# Side-chain changes in a nanobody designed against an Lrp/AsnC family regulator

The target was an Lrp/AsnC family transcriptional regulator from a Candidatus Bathyarchaeota archaeon.

Target sequence: MLNNLFKLKSRKKSSVDEKPFISFILVKIEGELKETIRKLKEIPGIKNIYPVIGEYNLIIQLEVKDKDEVKKCISQIKSIDVIKGTLTLKVKPPAPEACIDVESEIIEAVGETGIVEPKYGGYEIKVLDESMFPWPLIFKLLLEYGFEIWVTQEKNKIVLSCKPTSE

Starting nanobody (both chains numbered sequentially): QVQLQESGGGLVQAGGSLRLSCAASGRTFDIAEMAWFRQTPGKEREFVAAIWPRHDYLLYADSVKGRLTISRGNAKNTVSLQMNVLKPDDTAVYYCAARLRYDENRKFYWGQGTQVTVSS

Predicted complex (target, then binder):
């Protein structure tokens, strides 16, 4: 029942001040995907790389110490010849909990390009039309509402799963 | 319950420019998404560009990136499509479309279309 409460009381102030700076970068490439992902994994600060189809080919999650390191990571990413475009999305601090119809906001954004289903404490968004799916908008909305996001792939379909941050 | 009216189509020489406009009118001012599609005879309607006004998010088809620009129009509930460096392949009927917030159908409402013809 409790070890978590005890941990919160004993947590160092420096660990709170040193929370990672999280950023998502949408990347468009014109070249070999597997080789590009291999090169990207060598860049410090990249936590996850998610292949997608549509306006962008990759969703890259950065976890670095500050904004200067984000700029350094972006420069290293852009140095790869096949990368033709990037769009950086900054994670905002969690908003105060409010009476917001999050499901309706997500549904309005995706339209017919996806299906939003409530799943155990959060949502699952099945992407139906990757080329018209508004990737940057959906990530922005979910992060602004304080959700953790997972991207998975189920036989030719991308699924976004999200759950409120327990912390 | 929303009506869409396109304007600005016409005949233009290759390499030229046109600016299309679309005005929305009707029951609600809460538009979730506005988009441009185009269609040539015998082909299916093709997505061109979209805007989510509440979020200032833009999406373009790869075939038009860098040449066509969607933006808010000068008037309320209006969007524009600036078309530069036009090619004969851009010849089509251009349709404005919109999806409304709080609409259970989540489907596009369509304008009547405006003809764009690019000659060489």
């Amino acid at each position: 029942m409790l070890n978590n409460l005890f941990k919160l009381k004993s947590r160092k102030k420096s660990s709170v001040d040193e929370k990672p700076f999280i950023s998502f970068i949408l990347v468009k490439i014109e070249g070999e995907l597997k080789e590009t992902i291999r090169k990207l994994k060598e860049i410090p600060g990249i936590k996850n790389i998610y292949p997608v189809i549509g306006e962008y080919n990759l969703i890259i999650q950065l976890e670095v110490k500050d904004k200067d390191e984000v700029k350094k990571c972006i420069s290293q990413i852009k140095s790869i010849d096949v990368i033709k475009g990037t769009l950086t999305l900054k994670v905002k601090p969690p908003a105060p909990e409010a009476c917001i119809d999050v499901e309706s906001e997500i549904i309005e954004a995706v339209g017919e390009t996806g299906i939003v289903e409530p799943k155990y404490g959060g949502y699952e968004i099945k992407v139906l039309d990757e080329s018209m799916f508004p990737w940057p908008l959906i990530f922005k909305l979910l992060l602004e509402y304080g959700f953790e996001i997972w991207v998975t792939q189920e036989k030719n379909k991308i699924v976004l799963s999200c759950k409120p941050t327990s912390e | 319950q929303v009506q869409l009216q396109e304007s600005g189509g016409g005949l233009v020489q290759a390499g030229g420019s046109l600016r299309l406009s679309c005005a929305a009118s009707g029951r609600t001012f809460d538009i979730a998404e506005m988009a441009w599609f185009r269609q040539t005879p015998g082909k299916e309607r093709e997505f061109v560009a979209a805007i989510w006004p509440r979020h200032d998010y833009l999406l373009y088809a790869d075939s038009v990136k860098g040449r066509l620009t969607i933006s808010r129009g000068n008037a309320k509930n209006t969007v524009s499509l600036q078309m530069n460096v036009l090619k004969p392949d851009d010849t089509a009927v251009y349709y404005c479309a919109a999806r409304l917030r709080y609409d259970e159908n989540r489907k596009f409402y369509w304008g009547q279309g405006t003809q764009v013809t690019v000659s060489s």

All structures were modeled, so every effect on binding is a prediction rather than a measurement.

## CDR2 and CDR3 along the target's helices

Step 1 introduced R99F+Y102N+E104P into CDR3. The predicted outcome was a large loss of affinity. In the starting design, binder Arg99 hydrogen-bonded to the backbone of target Glu108 and Ala109 and lay against Gly111, while binder Tyr102 and Glu104 made little or no contact. Phenylalanine cannot donate such bonds, a plausible cause, but the variant had no reliable pose to inspect. The starting design remained the parent.

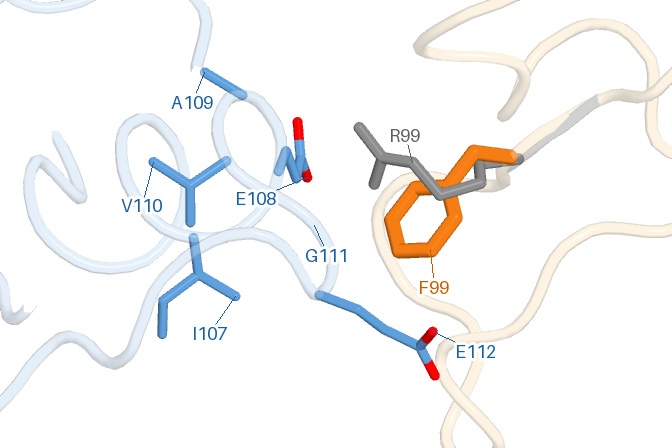
R99F laid onto the parent's pose near target Glu108, Ala109 and Gly111, with the old side chain gray, the new one orange and target residues blue. Dashes in these pictures mark polar contacts in a single prediction; the text goes by what most predictions agree on, which may be fewer bonds.

After H55F+L59K+K107S in step 2, the binder was predicted to bind more tightly. In CDR2, His55 had touched only target Leu137, whereas Phe55 packed against target Glu105, Glu108, Ala109, Leu137 and Leu141, a helical surface whose nonpolar parts suit a phenyl ring. Binder Lys59 kept the leucine's contact with target Met132, lost that with Glu55 and added a hydrogen bond to the Ser131 backbone. Binder Ser107 hydrogen-bonded to target Glu112, which the lysine had only grazed.

Elsewhere, binder Tyr57 lost its contacts with target Glu55 and Pro134, and binder Arg99 its bond to target Ala109. The variant became the parent, although the step did not separate the contributions of its changes.

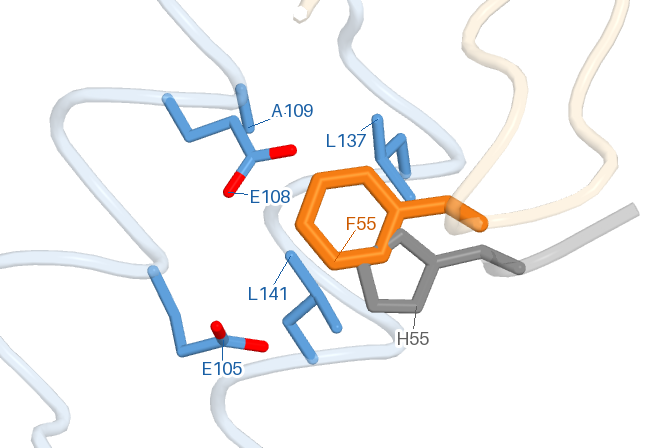
H55F beside target Glu105, Glu108, Ala109, Leu137 and Leu141.

In step 3, the modeled interaction of the F55H+K59L+N105D variant lost much strength against the parent. The reversions removed the phenyl ring and the amine that reached target Ser131. N105D also put a negative charge near target Glu112, inviting repulsion. No dependable pose emerged, and the variant was dropped.

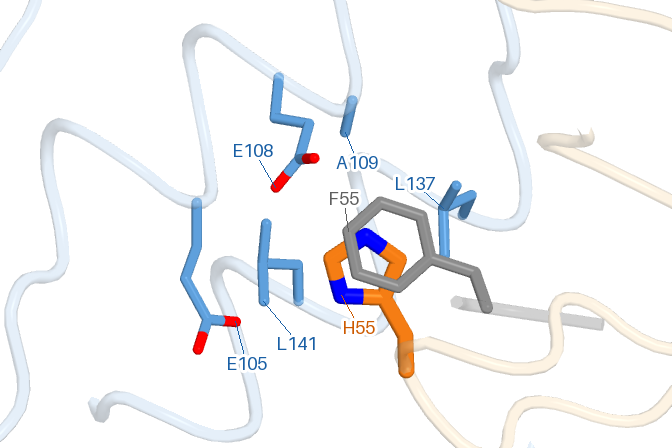
F55H with target Glu105, Glu108, Ala109, Leu137 and Leu141.

In the A32K+R54F+F55R+R106Q variant of step 4, the predicted interaction was greatly weakened. Binder Arg54 had formed salt bridges with target Glu105 and Glu108, which phenylalanine cannot do, and F55R brought a charge to the leucine-rich surface. The small binder Ala32 had rested on target Glu108, and binder Arg106 on target Ile107 and Gly111. Any of these disruptions could have contributed; the variant could not be placed with confidence, and the parent stood.

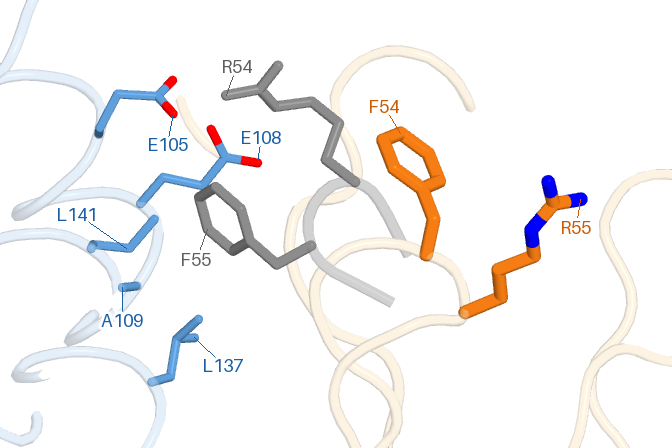
F55R and R54F laid onto the parent's pose beside target Glu105, Glu108 and Leu137.

Step 5 made R101S+Y102I+N105T in CDR3. The predicted outcome was a steep drop in affinity. Binder Arg101 had packed against target Glu108 and formed a salt bridge with it, roles for which serine lacks both length and charge. The other two positions contributed little contact, making R101S the likeliest cause, though no trustworthy pose confirmed this. The changes were discarded.

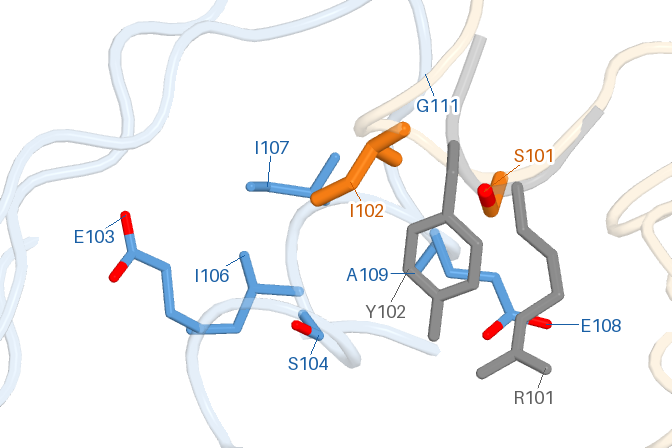
Y102I and R101S laid onto the parent's pose near target Ser104, Ile107 and Glu108.

After A32D+W52V+F55I in step 6, the binder was expected to bind far more loosely. Binder Trp52 had hydrogen-bonded to the backbone of target Ala109 and covered Pro134 and Leu137. Valine and isoleucine preserved the hydrophobicity of positions 52 and 55 but not their broad rings, and binder Asp32 would face the like-charged target Glu108. The pose was too uncertain to distinguish these effects, and the parent was retained.

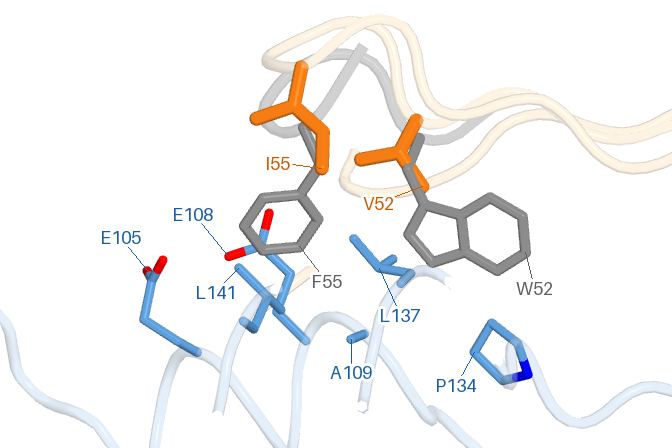
F55I and W52V laid onto the parent's pose beside target Ala109, Pro134, Leu137 and Leu141.

In step 7, the computed interaction of the A32V+R54W+F55Y+R99Y variant fell far below the parent's in strength. Aromatic rings displaced the arginines that bonded to target Glu105 and Glu108, while binder positions 32 and 55, both already touching the target, grew larger. Lost polar bonds or crowding may have been responsible, but no credible pose was found. The variant was set aside.

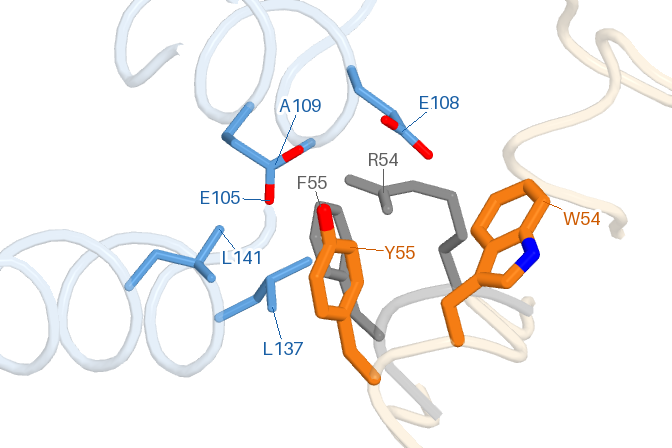
F55Y and R54W laid onto the parent's pose beside target Glu105, Glu108 and Leu141.

## Binder positions 33, 99 and 55

In the E33I variant of step 8, the predicted interaction was severely weakened. Glu33, in the binder's CDR1, had no stable contact with the target, and the variant yielded no reliable pose. Contacts therefore did not explain the result, and the change was not kept.

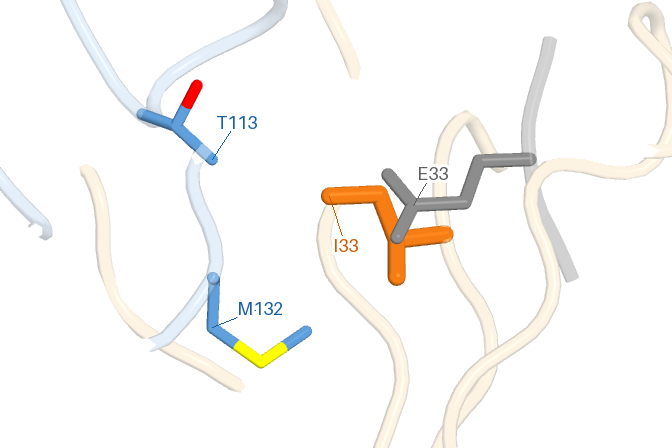
E33I near target Thr113 and Met132.

Step 9 introduced R99F alone. The predicted outcome was a large loss of affinity. In this parent, binder Arg99 hydrogen-bonded to the backbone of target Glu108 and lay on Gly111. The variant had no convincing pose, suggesting that this version of the interface relied on the arginine as a polar anchor. Arg99 stayed.

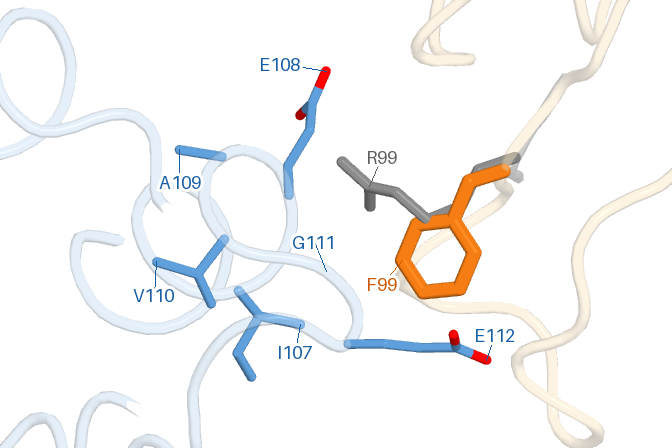
R99F laid onto the parent's pose near target Glu108, Gly111 and Glu112.

After F55H alone in step 10, the binder was predicted to bind much more loosely. No dependable pose remained once the phenyl ring between target Ala109, Leu137 and Leu141 gave way to the smaller, more polar histidine. This showed that the parent depended on Phe55 and suggested a role for it in the gain at step 2, although the starting design had held a pose with histidine. Phe55 was retained.

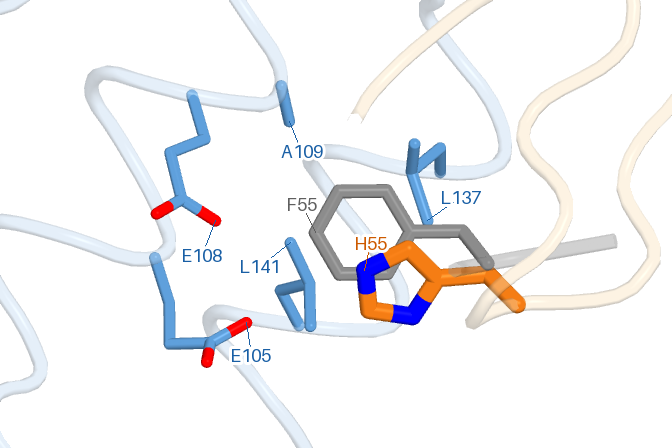
F55H beside target Glu105, Glu108, Ala109, Leu137 and Leu141.

## The target's Glu112 loop

In step 11, the modeled interaction of the E33I+A35Y+P53L+F108R variant gained strength over the parent. None of the original residues had steadily touched the target. Now binder Tyr35 reached target Glu112 with a hydrogen bond, and binder Arg108 formed a salt bridge with the same carboxylate. Binder Ile33 and Leu53 made no lasting contact.

CDR2 also packed more fully, with Trp52 on target Ala109, Arg54 on target Glu105 and Tyr57 on target Pro134. Binder Arg99 exchanged its bond to the target Glu108 backbone for a salt bridge with Glu112. Binder Arg106 left target Ile107, and binder Ser107 released target Glu112.

The new partners for Glu112 offered a plausible explanation, but no change was isolated. All were carried forward, including E33I, which had been costly alone.

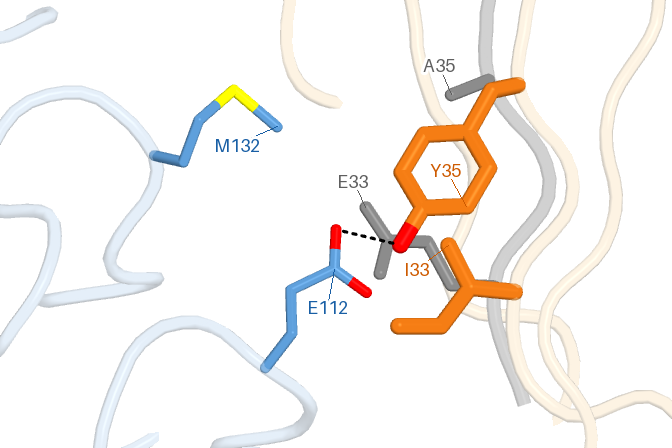
A35Y and E33I near target Glu112 and Met132.

In the R99F variant of step 12, the predicted interaction was strengthened. Binder Phe99 gave up the arginine's salt bridge and packed against target Gly111 and Glu112, while binder Arg108 added packing on Glu112. Unlike in steps 1 and 9, Arg99 no longer anchored the target backbone, and Tyr35 and Arg108 already paired with the carboxylate. Its charge had probably become dispensable, freeing the position for a flat ring against the glycine. This variant became the parent.

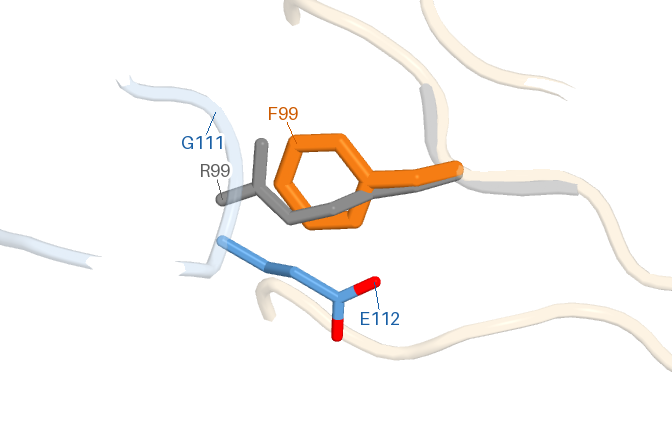
R99F at target Gly111 and Glu112, with the old binder laid onto the new pose.

## The periphery and the surface around target Met132

Step 13 made Y102N in CDR3. The predicted outcome was essentially no change in affinity. Neither side chain held a steady contact with the target, consistent with a tolerant position outside the interface. The parent kept Tyr102.

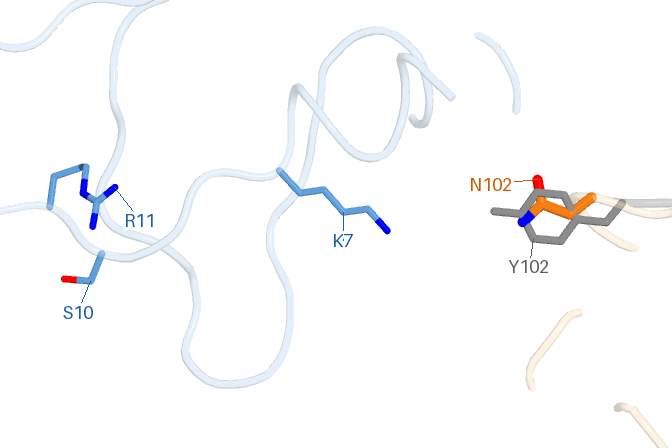
Y102N with target Lys7, Ser10 and Arg11.

After R27D+D30I+Y35W+K59T in step 14, the binder was expected to bind far more loosely. The pose shifted, and binder positions 27 and 30 stayed out of contact. In the parent, Tyr35 hydrogen-bonded to target Glu112 and packed on Met132; tryptophan, bulkier and without the hydroxyl, only brushed them. The short binder Thr59 lost the lysine's contacts with target Ser131 and Met132. These losses probably mattered most, though their shares were unresolved, and the variant was dropped.

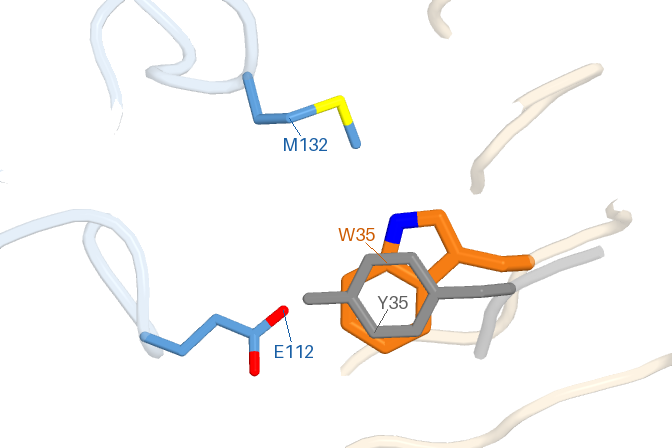
Y35W beside target Glu112 and Met132.

In step 15, the computed interaction of the R27H+F29L+W52F variant lost strength against the parent. Binder Phe52 still covered target Pro134 and Leu137 but lost the tryptophan's packing and backbone hydrogen bond at Ala109. The pose moved, and new salt bridges from framework Asp62 and Lys65 to target Lys28 and Glu55, respectively, did not compensate. Loss of the indole NH was a plausible cause, although the CDR1 changes, which made no steady contact, may have acted indirectly. The parent was kept.

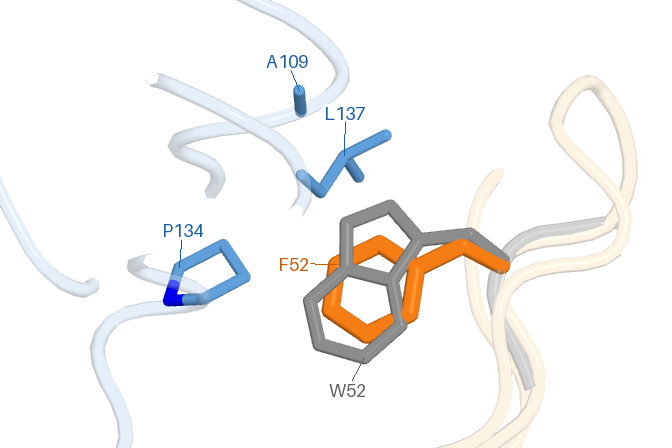
W52F at target Ala109, Pro134 and Leu137, with the old binder laid onto the new pose.

## The interface as a whole

The best design came from step 12 and carried E33I+A35Y+P53L+H55F+L59K+R99F+K107S+F108R. Its interface was modeled with confidence, and its predicted binding far exceeded that of the start.

Final nanobody: QVQLQESGGGLVQAGGSLRLSCAASGRTFDIAIMYWFRQTPGKEREFVAAIWLRFDYLKYADSVKGRLTISRGNAKNTVSLQMNVLKPDDTAVYYCAAFLRYDENRSRYWGQGTQVTVSS

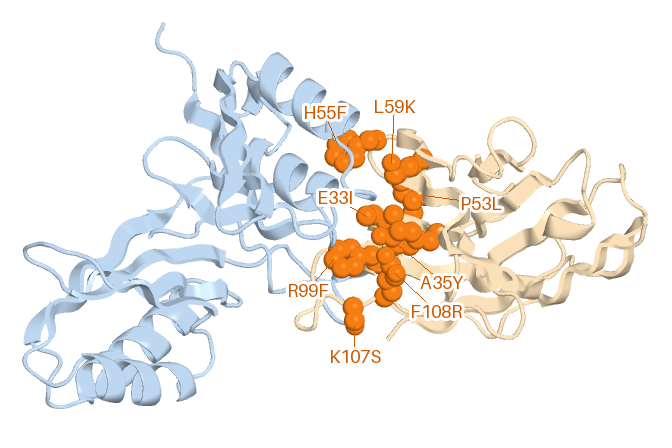
The whole final complex, with the target pale blue, the binder pale orange and side chains that differ from the start as orange spheres.

The predictions favored aromatic CDR2 residues over the target's Ala109, Pro134, Pro136, Leu137 and Leu141: phenylalanine at 55, tyrosine at 57, and tryptophan at 52, which also bonded to the backbone. At the acidic helix, the better designs kept binder Arg54 against target Glu105 and Glu108, with binder Arg101 and the small Ala32 also against Glu108.

The target's Glu112 loop was best served by a hydroxyl from binder Tyr35, a positive charge from Arg108 and backbone hydrogen bonds from Arg106. Phe99 was favored only after the step 11 changes were in place. Around target Ser131 and Met132, the models favored the long binder Lys59, with Tyr35 and framework Phe47 packing on the methionine.

The clearest changes to avoid were histidine at binder position 55 and removal of Arg99 while it still anchored the backbone. On evidence from combined changes only, the predictions also disfavored shrinking binder residues 52 or 59, tryptophan at 35, removing Arg54 or Arg101, and placing acidic side chains near the target's glutamates.